Redesigning an antibody against a ribosome-associated heat shock protein

The target is a Thermotogota ribosome-associated heat shock protein implicated in recycling the 50S subunit: MRLDKFLKTNRIIKRRTVAQEVAKAGLVKKDGRILKPSYEVKPGDILEVSYGRRTLKILVTDDMKYQILEERFRGDEDEESN

The starting antibody Fv, numbered sequentially along each chain, is: VH: QVQLQESGPGLVKPSETLSLTCTVSGGSISSSSYSWGWIRQPPGKGLEWIGSIFYSGSAYYNPSLKSRVTISVDTSKNQFSLKMNSMTAADTAVYYCARGGPLGGSSGGWRSSNAFAYWGQGTLVTVSS VL: QSALTQPPSVSGAPGQRVAISCTGSSANIGKNSYVHWYQQLPRTAPKLLIYGNSNRPSGVPDRFSGSQSGTSASLVITGLQPEDEADYFCQSFDYSKVRLVFGTGTKVTVL

This is the structural model for those sequences.
């Protein structure tokens, strides 16, 4: 499954075209490396997705869903002053 | 209230397979938010994470051990297990099972399954001919 | 194989302050990962002491505190007690190596 489709199908990013732009912007990583929108997602992949106020680190499961390893929302009190 | 207990052999011969089981009591393994981990500690040394599993059966492993480790879960027995092939003397350690997460505050804007608040007592596994 | 560096030992007299550093990299400490701390008394399992950089679980005294800055974290013990003599380990997730990592460990000795 393509990365952009995976992100959309799992409702991590609502629109597929936005998922493509987020990946192109270098905001989706595996093993510290930036992934292209066309990357073939595999079960066992550990992905970092930064989108909006959310940083999400996930384990891809055998059914092409995910489990959350770590999640952070940037809130008002946690927001960088800049 | 949640308690974890390791069980399995204390002695393993070189090249053989280690099998350990962690029995969970006072709580259910069938929660989507917890991770279930195996961590080891050679005598007098530091801690090394082996791997973790979610109740769904999805697991992830320390890359240095991944080729010879399998972690599995049996929700009907409220247990998870470690199998480690090709044991050597360097694998002599105390083996712990532990429950990770979910820790973090919803109001704090974060959560993690990677912090282990509950540990078994540990079991020493010696690899000796 | 550990990616998090701690001093091998620190010591202090009862009532004093000690600090334990935990040094990592941008892959495992900083805005992309949280640091947790464990206390290990002799011949016992580790006990979670601090989670998410600075949070204390119920039952952990407020003389234990944690912080994170840059690619380093710190555990501070104020009002040092004889029962604080233990090994202390930091822990985070290394996203470039895709593994949970523990620090090298620090023995705290109470003089």
């Amino acid at each position: 499954m393509r990365l952009d489709k995976f992100l959309k199908t799992n409702r991590i990013i609502k629109r597929r075209t936005v998922a493509q732009e987020v990946a192109k912007a270098g905001l989706v990583k595996k093993d510290g490396r930036i992934l292209k929108p066309s990357y073939e997602v595999k079960p066992g992949d550990i992905l970092e997705v930064s989108y909006g106020r959310r940083t999400l680190k996930i384990l891809v499961t055998d059914d092409m869903k995910y489990q959350i390893l770590e999640e952070r929302f940037r809130g008002d009190e946690d927001e960088e002053s800049n | 209230q949640v308690q974890l207990q390791e069980s399995g052999p204390g002695l393993v011969k070189p090249s053989e397979t280690l099998s350990l089981t962690c029995t969970v009591s006072g709580g259910s393994i069938s929660s989507s938010s917890y991770s279930w981990g195996w961590i080891r500690q050679p005598p007098g040394k530091g801690l090394e994470w082996i791997g973790s599993i979610f109740y769904s059966g999805s697991a992830y492993y320390n890359p240095s051990l991944k080729s010879r480790v399998t972690i599995s879960v049996d929700t009907s027995k409220n247990q998870f297990s470690l199998k480690m092939n090709s044991m050597t003397a360097a694998d002599t350690a105390v083996y712990y099972c532990a429950r990770g997460g979910p820790l973090g505050g919803s109001s704090g804007g974060w959560r993690s399954s990677n912090a282990f608040a509950y540990w078994g007592q540990g079991t020493l596994v010696t690899v000796s001919s | 194989q550990s990616a998090l560096t701690q001093p091998p030992s620190v010591s202090g007299a009862p009532g004093q302050r000690v600090a334990i550093s935990c040094t990592g990299s941008s892959a495992n400490i900083g805005k992309n990962s949280y640091v947790h701390w464990y206390q290990q008394l002799p011949r016992t399992a580790p006990k979670l002491l601090i989670y998410g950089n600075s949070n204390r679980p119920s039952g952990v005294p407020d003389r234990f505190s944690g912080s994170q800055s840059g690619t380093s974290a710190s555990l501070v013990i104020t009002g040092l007690q004889p029962e604080d003599e233990a090994d202390y380990f930091c822990q985070s997730f290394d996203y470039s190596k895709v593994r949970l990592v523990f620090g090298t460990g620090t023995k705290v000795t109470v003089l």

Every structure and binding effect described here is a computed prediction, not a measurement.

The first mutant changes light-chain tyrosine 34, which rests against the target's Glu70 and Arg72, to arginine. How well does it bind? Probably far better than before, and it becomes the parent, the design on which further substitutions are made. Arg34 forms a salt bridge with Glu70, a likely source of the gain despite the target's positive Lys57 nearby. The antibody also shifts: heavy-chain Ser52 and Ser56 gain backbone hydrogen bonds to the target's Gln67 and Lys65, while heavy-chain Arg111 loses its salt bridge to Glu71.

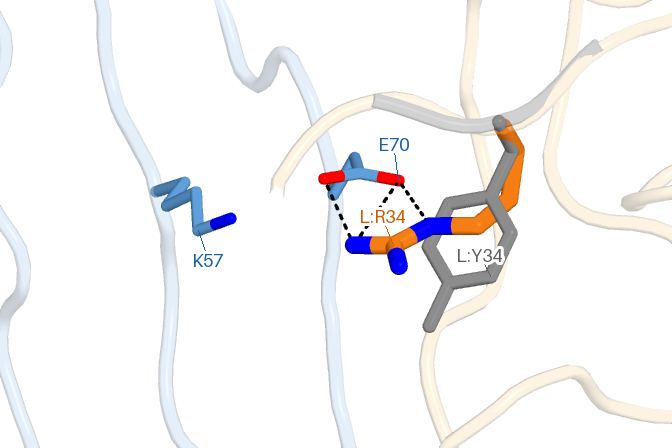
Light-chain tyrosine 34 (old side chain, gray, overlaid on the new pose) to arginine (new, orange), with the target's Lys57 and Glu70 (blue). The close-ups each come from a single predicted structure, whose polar contacts are dashed; only those that persist from model to model count as bonds in the text.

Heavy-chain Tyr60 lies against the target's Leu59 and Gln67, while light-chain Asn32 only grazes Lys57 and Glu70. How does predicted affinity change with tyrosine 60 to asparagine and asparagine 32 to arginine? It rises, and both substitutions join the parent. Asn60 keeps the Leu59 contact, and Arg32 pairs with the target's Asp31. That salt bridge is an appealing explanation, but neither change is tested alone.

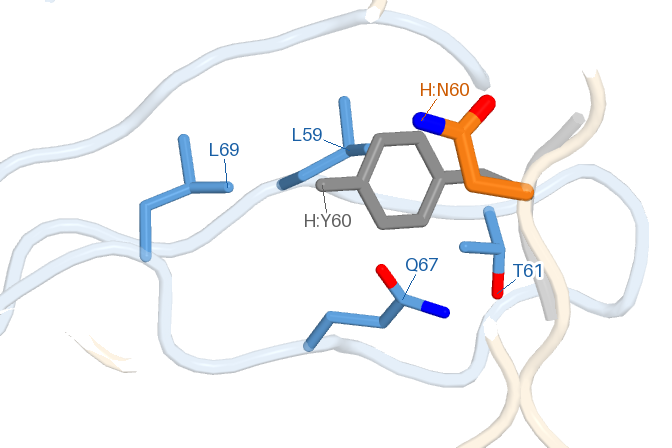
Heavy-chain tyrosine 60 to asparagine, with the target's Leu59, Thr61, Gln67 and Leu69.

In CDR-H2, heavy-chain Ser58 hydrogen-bonds to the target's Thr61 and the Tyr66 backbone, and bonds to Gln67 through its own backbone. What does serine 58 to threonine do to binding? It is predicted to weaken it greatly, so the parent stays. Thr58 presses against Thr61, Lys65 and Tyr66 without those bonds, and heavy-chain Ser56 loses its bond too. The branched side chain probably crowds the loop away from the target's strand.

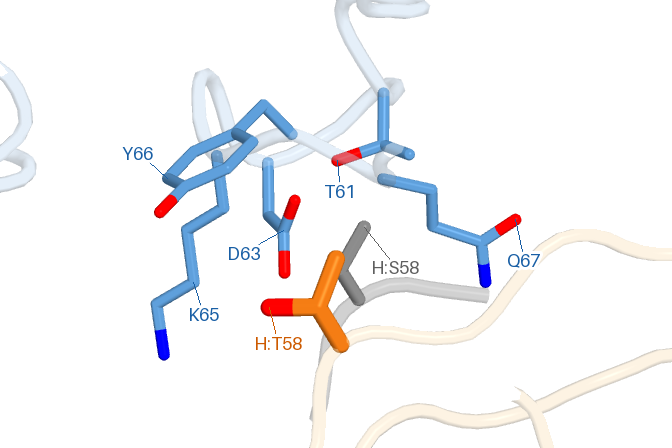
Heavy-chain serine 58 to threonine, with the target's Thr61, Lys65, Tyr66 and Gln67.

Heavy-chain Arg111 has a backbone bond to the target's Glu71, touches Phe73 and pairs with Asp76; light-chain Lys31 just brushes Asn82. Is binding lower or higher after arginine 111 to histidine and lysine 31 to asparagine? Lower, the prediction says, and both are dropped. In a different pose, His111 bonds backbone to backbone with Phe73, and Asn31 has no lasting contact. Losing the Asp76 salt bridge may matter, though the two effects cannot be separated.

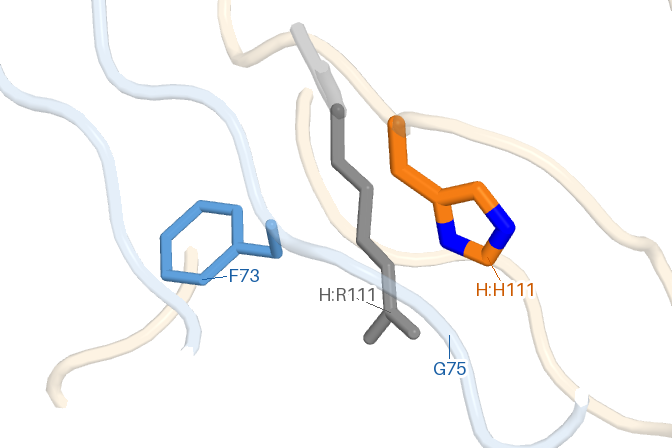
Heavy-chain arginine 111 to histidine, with the target's Phe73 and Gly75.

Heavy-chain Asn60 touches the target's Leu59, and heavy-chain Trp110 spreads across Thr55, Lys57, Glu70, Glu71 and Arg72. Would asparagine 60 to leucine with tryptophan 110 to glutamine bind any differently from the parent? Yes, far more weakly by prediction, and the mutant is discarded. It has no reliable modelled pose. Removing the broad indole ring is a natural suspect, but the leucine could also contribute.

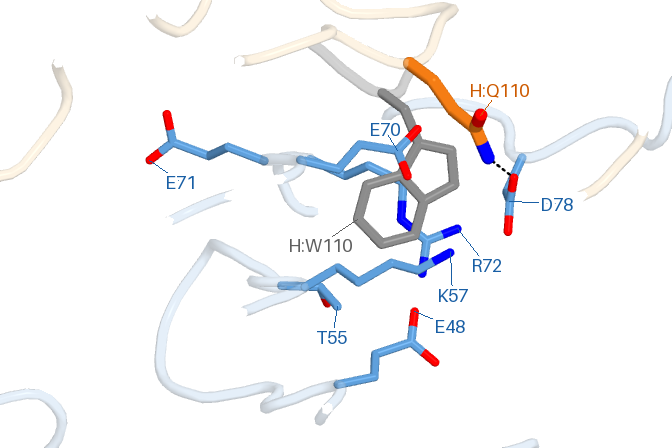
Heavy-chain tryptophan 110 to glutamine, with the target's Thr55, Lys57, Glu70, Glu71 and Arg72.

Light-chain Phe93, in CDR-L3, sits against the target's Leu69. After phenylalanine 93 to isoleucine, how well does the antibody bind? Probably far less well, so phenylalanine remains. Ile93 only skims Leu59, Gln67 and Leu69, and the pose shifts, gaining contacts at Glu71 and Ile68 but breaking hydrogen bonds from heavy-chain Ser52, Ser56 and Ser58. Isoleucine is hydrophobic too, so the ring's reach and shape seem to count.

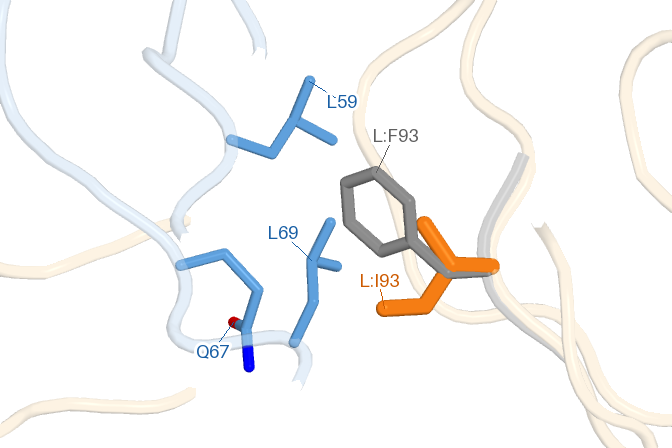
Light-chain phenylalanine 93 to isoleucine, with the target's Leu59, Gln67 and Leu69.

Heavy-chain Ser56 bonds through its backbone to the target's Lys65. What happens to predicted affinity with serine 56 to tyrosine? It falls, and the serine is kept. Tyr56 leans on the target's Tyr66 and bonds to its backbone, but the Lys65 bond disappears, apparently a poor trade.

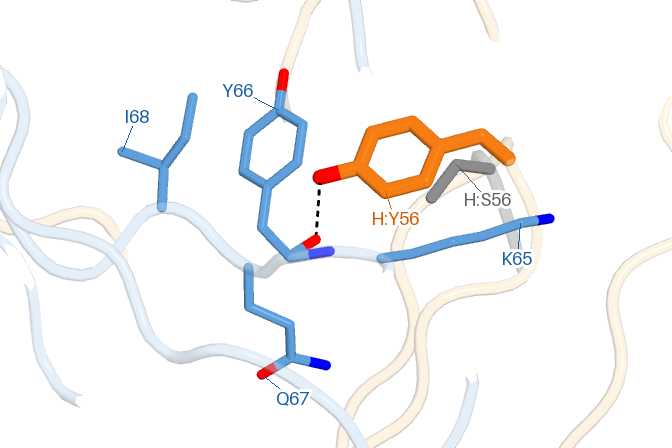
Heavy-chain serine 56 to tyrosine, with the target's Lys65, Tyr66, Gln67 and Ile68.

Heavy-chain Ser106 has no regular contact with the target, while light-chain Arg34 pairs with Glu70. What do serine 106 to glycine and arginine 34 to tyrosine do to binding? They weaken it sharply in the prediction, and neither is retained. Gly106 also lacks a stable contact, and Tyr34 touches Glu70 but cannot form a salt bridge. The first mutant points to the lost arginine as the likely cause, although the glycine is not tested separately.

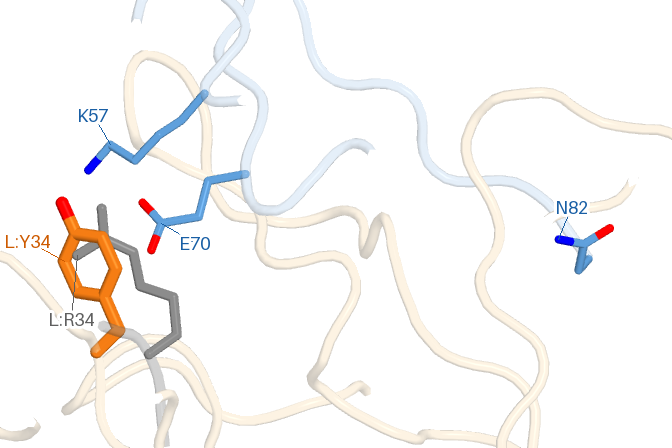
Light-chain arginine 34 to tyrosine, with the target's Lys57, Glu70 and Asn82.

Heavy-chain Ser58 still bonds to the target's Thr61, Tyr66 and Gln67. Is predicted binding lower or higher after serine 58 to glycine? Essentially the same, and the parent is unchanged. Gly58 keeps only the backbone bond to Gln67. The serine hydroxyl therefore looks dispensable, which supports crowding as threonine's problem.

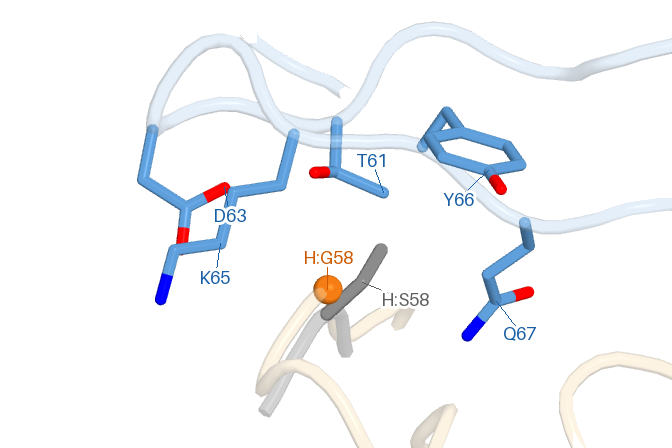
Heavy-chain serine 58 to glycine, with the target's Thr61, Lys65, Tyr66 and Gln67.

In CDR-H3, heavy-chain Gly109 makes glancing contact with the target's Glu71, Arg72 and Asp76. Would glycine 109 to tryptophan change binding? Yes, it is expected to be much weaker, so glycine stays. Trp109 reaches the target's Glu80, a contact that does not explain the loss. The loop may need glycine's small size or flexibility.

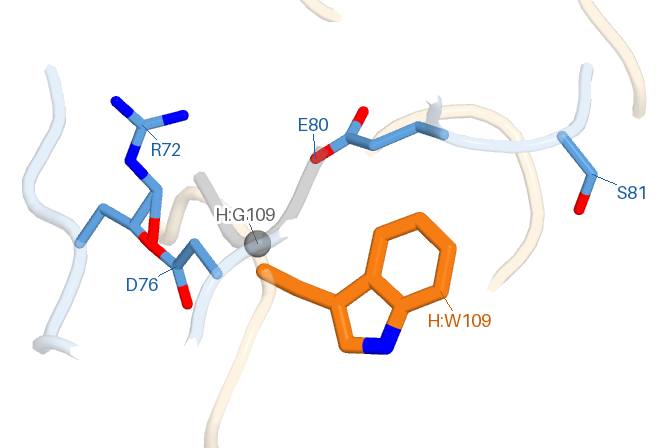
Heavy-chain glycine 109 to tryptophan, with the target's Arg72, Asp76, Glu80 and Ser81.

The next mutant changes heavy-chain glycine 109, near the target's Arg72, to tyrosine, and light-chain phenylalanine 93, against Leu69, to isoleucine. How well does it bind? Probably far worse than the parent, and it is set aside. No dependable pose emerges. Ile93 is already costly alone, so this says little about Tyr109.

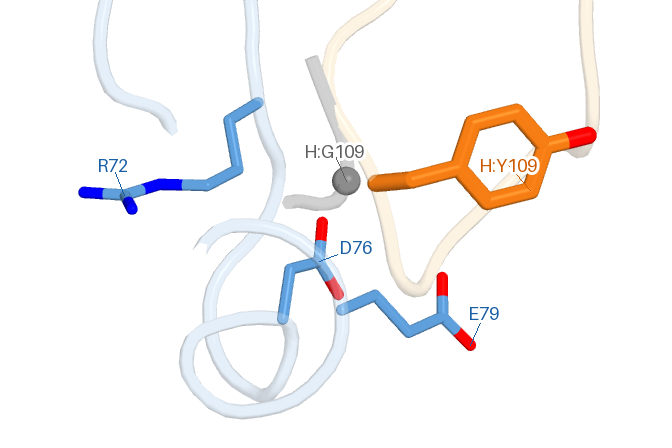
Heavy-chain glycine 109 to tyrosine, with the target's Arg72, Asp76 and Glu79.

Heavy-chain Ser112 lightly touches the target's Leu69 and Glu70. How does predicted affinity respond to serine 112 to aspartate? It falls steeply, and the substitution is rejected. Asp112 finds no steady partner, the pose moves, and light-chain Arg32 loses its salt bridge to the target's Asp31. Repulsion from the acidic Glu70 and Glu71 is a plausible cause.

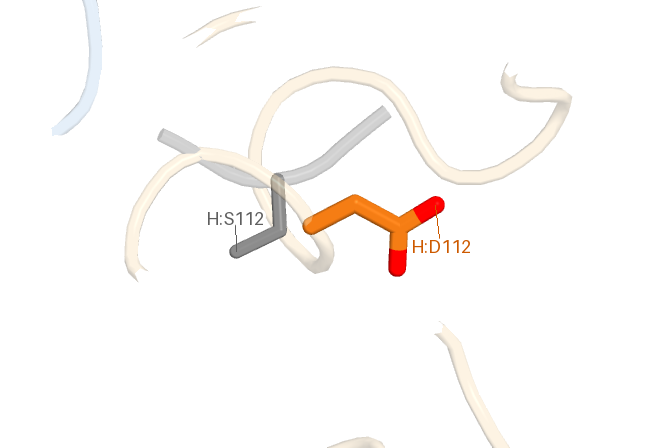
Heavy-chain serine 112 to aspartate, with no target residue close enough to draw.

Light-chain Val98 contacts the target's Leu59. What does valine 98 to lysine do to binding? It is predicted to strengthen it, and this mutant becomes the parent. Lys98 lies along the target's Ile46 and Leu59 and hydrogen-bonds to the Gly44 backbone, while light-chain Tyr95 gains contact with Leu69. Lysine likely suits the site because its long hydrocarbon stem covers the hydrophobic patch and its amine reaches a polar partner beyond.

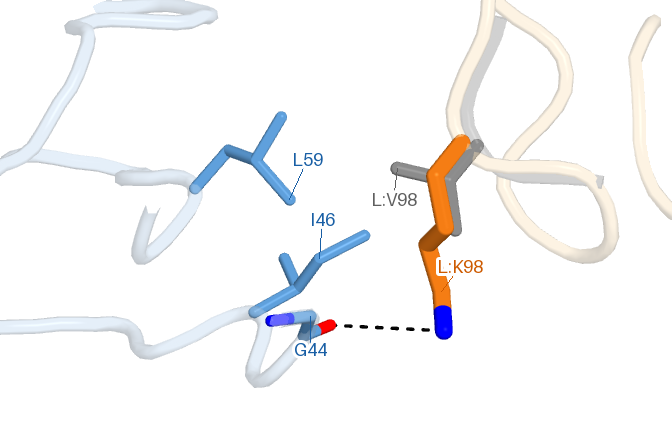
Light-chain valine 98 to lysine, with the target's Gly44, Ile46 and Leu59.

Heavy-chain Ser58 now touches the target's Lys65 alongside its hydrogen bonds, and heavy-chain Gly109 still grazes Glu71, Arg72 and Asp76. Is binding lower or higher after serine 58 to threonine and glycine 109 to tyrosine? Far lower in the prediction, so neither goes forward. The complex cannot be modelled with confidence. Thr58 is damaging by itself, leaving the tyrosine's share unknown.

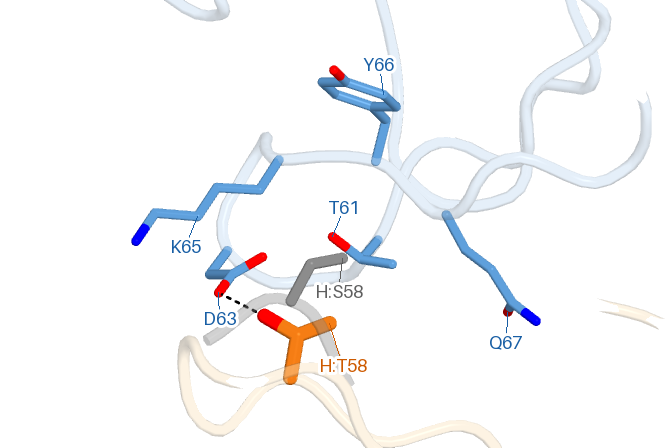
Heavy-chain serine 58 to threonine, with the target's Thr61, Asp63, Lys65, Tyr66 and Gln67.

With heavy-chain Ser58 contacting the target's Thr61, Lys65, Tyr66 and Gln67, would serine 58 to alanine bind any differently? No, predicted binding is about the same, and the parent stands. Ala58 nestles against the first three and keeps the backbone bond to Gln67. Serine, glycine and alanine all preserve that bond while threonine does not, suggesting that fit matters more here than a hydroxyl.

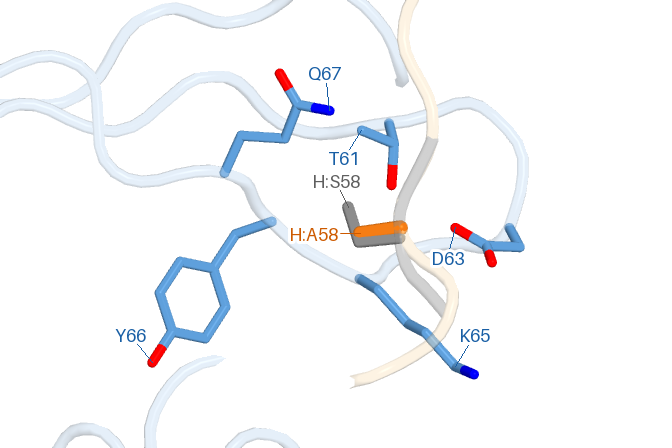
Heavy-chain serine 58 to alanine, with the target's Thr61, Lys65, Tyr66 and Gln67.

The best design carries heavy-chain Asn60 and light-chain Arg32, Arg34 and Lys98. It has a confidently modelled interface and is predicted to bind far better than the starting antibody.

Its sequence is: VH: QVQLQESGPGLVKPSETLSLTCTVSGGSISSSSYSWGWIRQPPGKGLEWIGSIFYSGSANYNPSLKSRVTISVDTSKNQFSLKMNSMTAADTAVYYCARGGPLGGSSGGWRSSNAFAYWGQGTLVTVSS VL: QSALTQPPSVSGAPGQRVAISCTGSSANIGKRSRVHWYQQLPRTAPKLLIYGNSNRPSGVPDRFSGSQSGTSASLVITGLQPEDEADYFCQSFDYSKKRLVFGTGTKVTVL

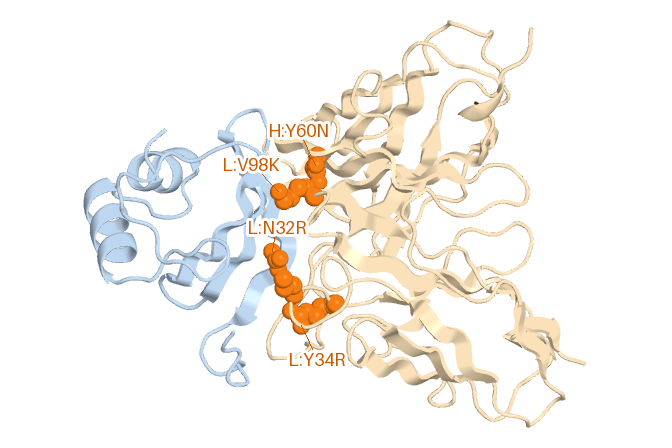
The final complex, with the target pale blue, the antibody pale orange and the changed side chains as orange spheres.

The predictions favor an antibody that hugs the target's strand from Lys65 to Glu71, with backbone hydrogen bonds from heavy-chain Ser52, Ser56, Ser58, Arg111 and Ser113. They favor positive partners for the target's acids, most clearly light-chain Arg34 for Glu70 and, less certainly, light-chain Arg32 for Asp31 and heavy-chain Arg111 for Asp76. The hydrophobic patch of Ile46, Leu59 and Leu69 suits an aromatic ring at light-chain 93 and a long lysine at light-chain 98. Heavy-chain Trp110 covers a wide surface and is probably worth keeping.

Heavy-chain 58 does best small and unbranched. The predictions argue against threonine there, tyrosine at heavy-chain 56, bulk in place of heavy-chain Gly109, and a negative charge at heavy-chain 112.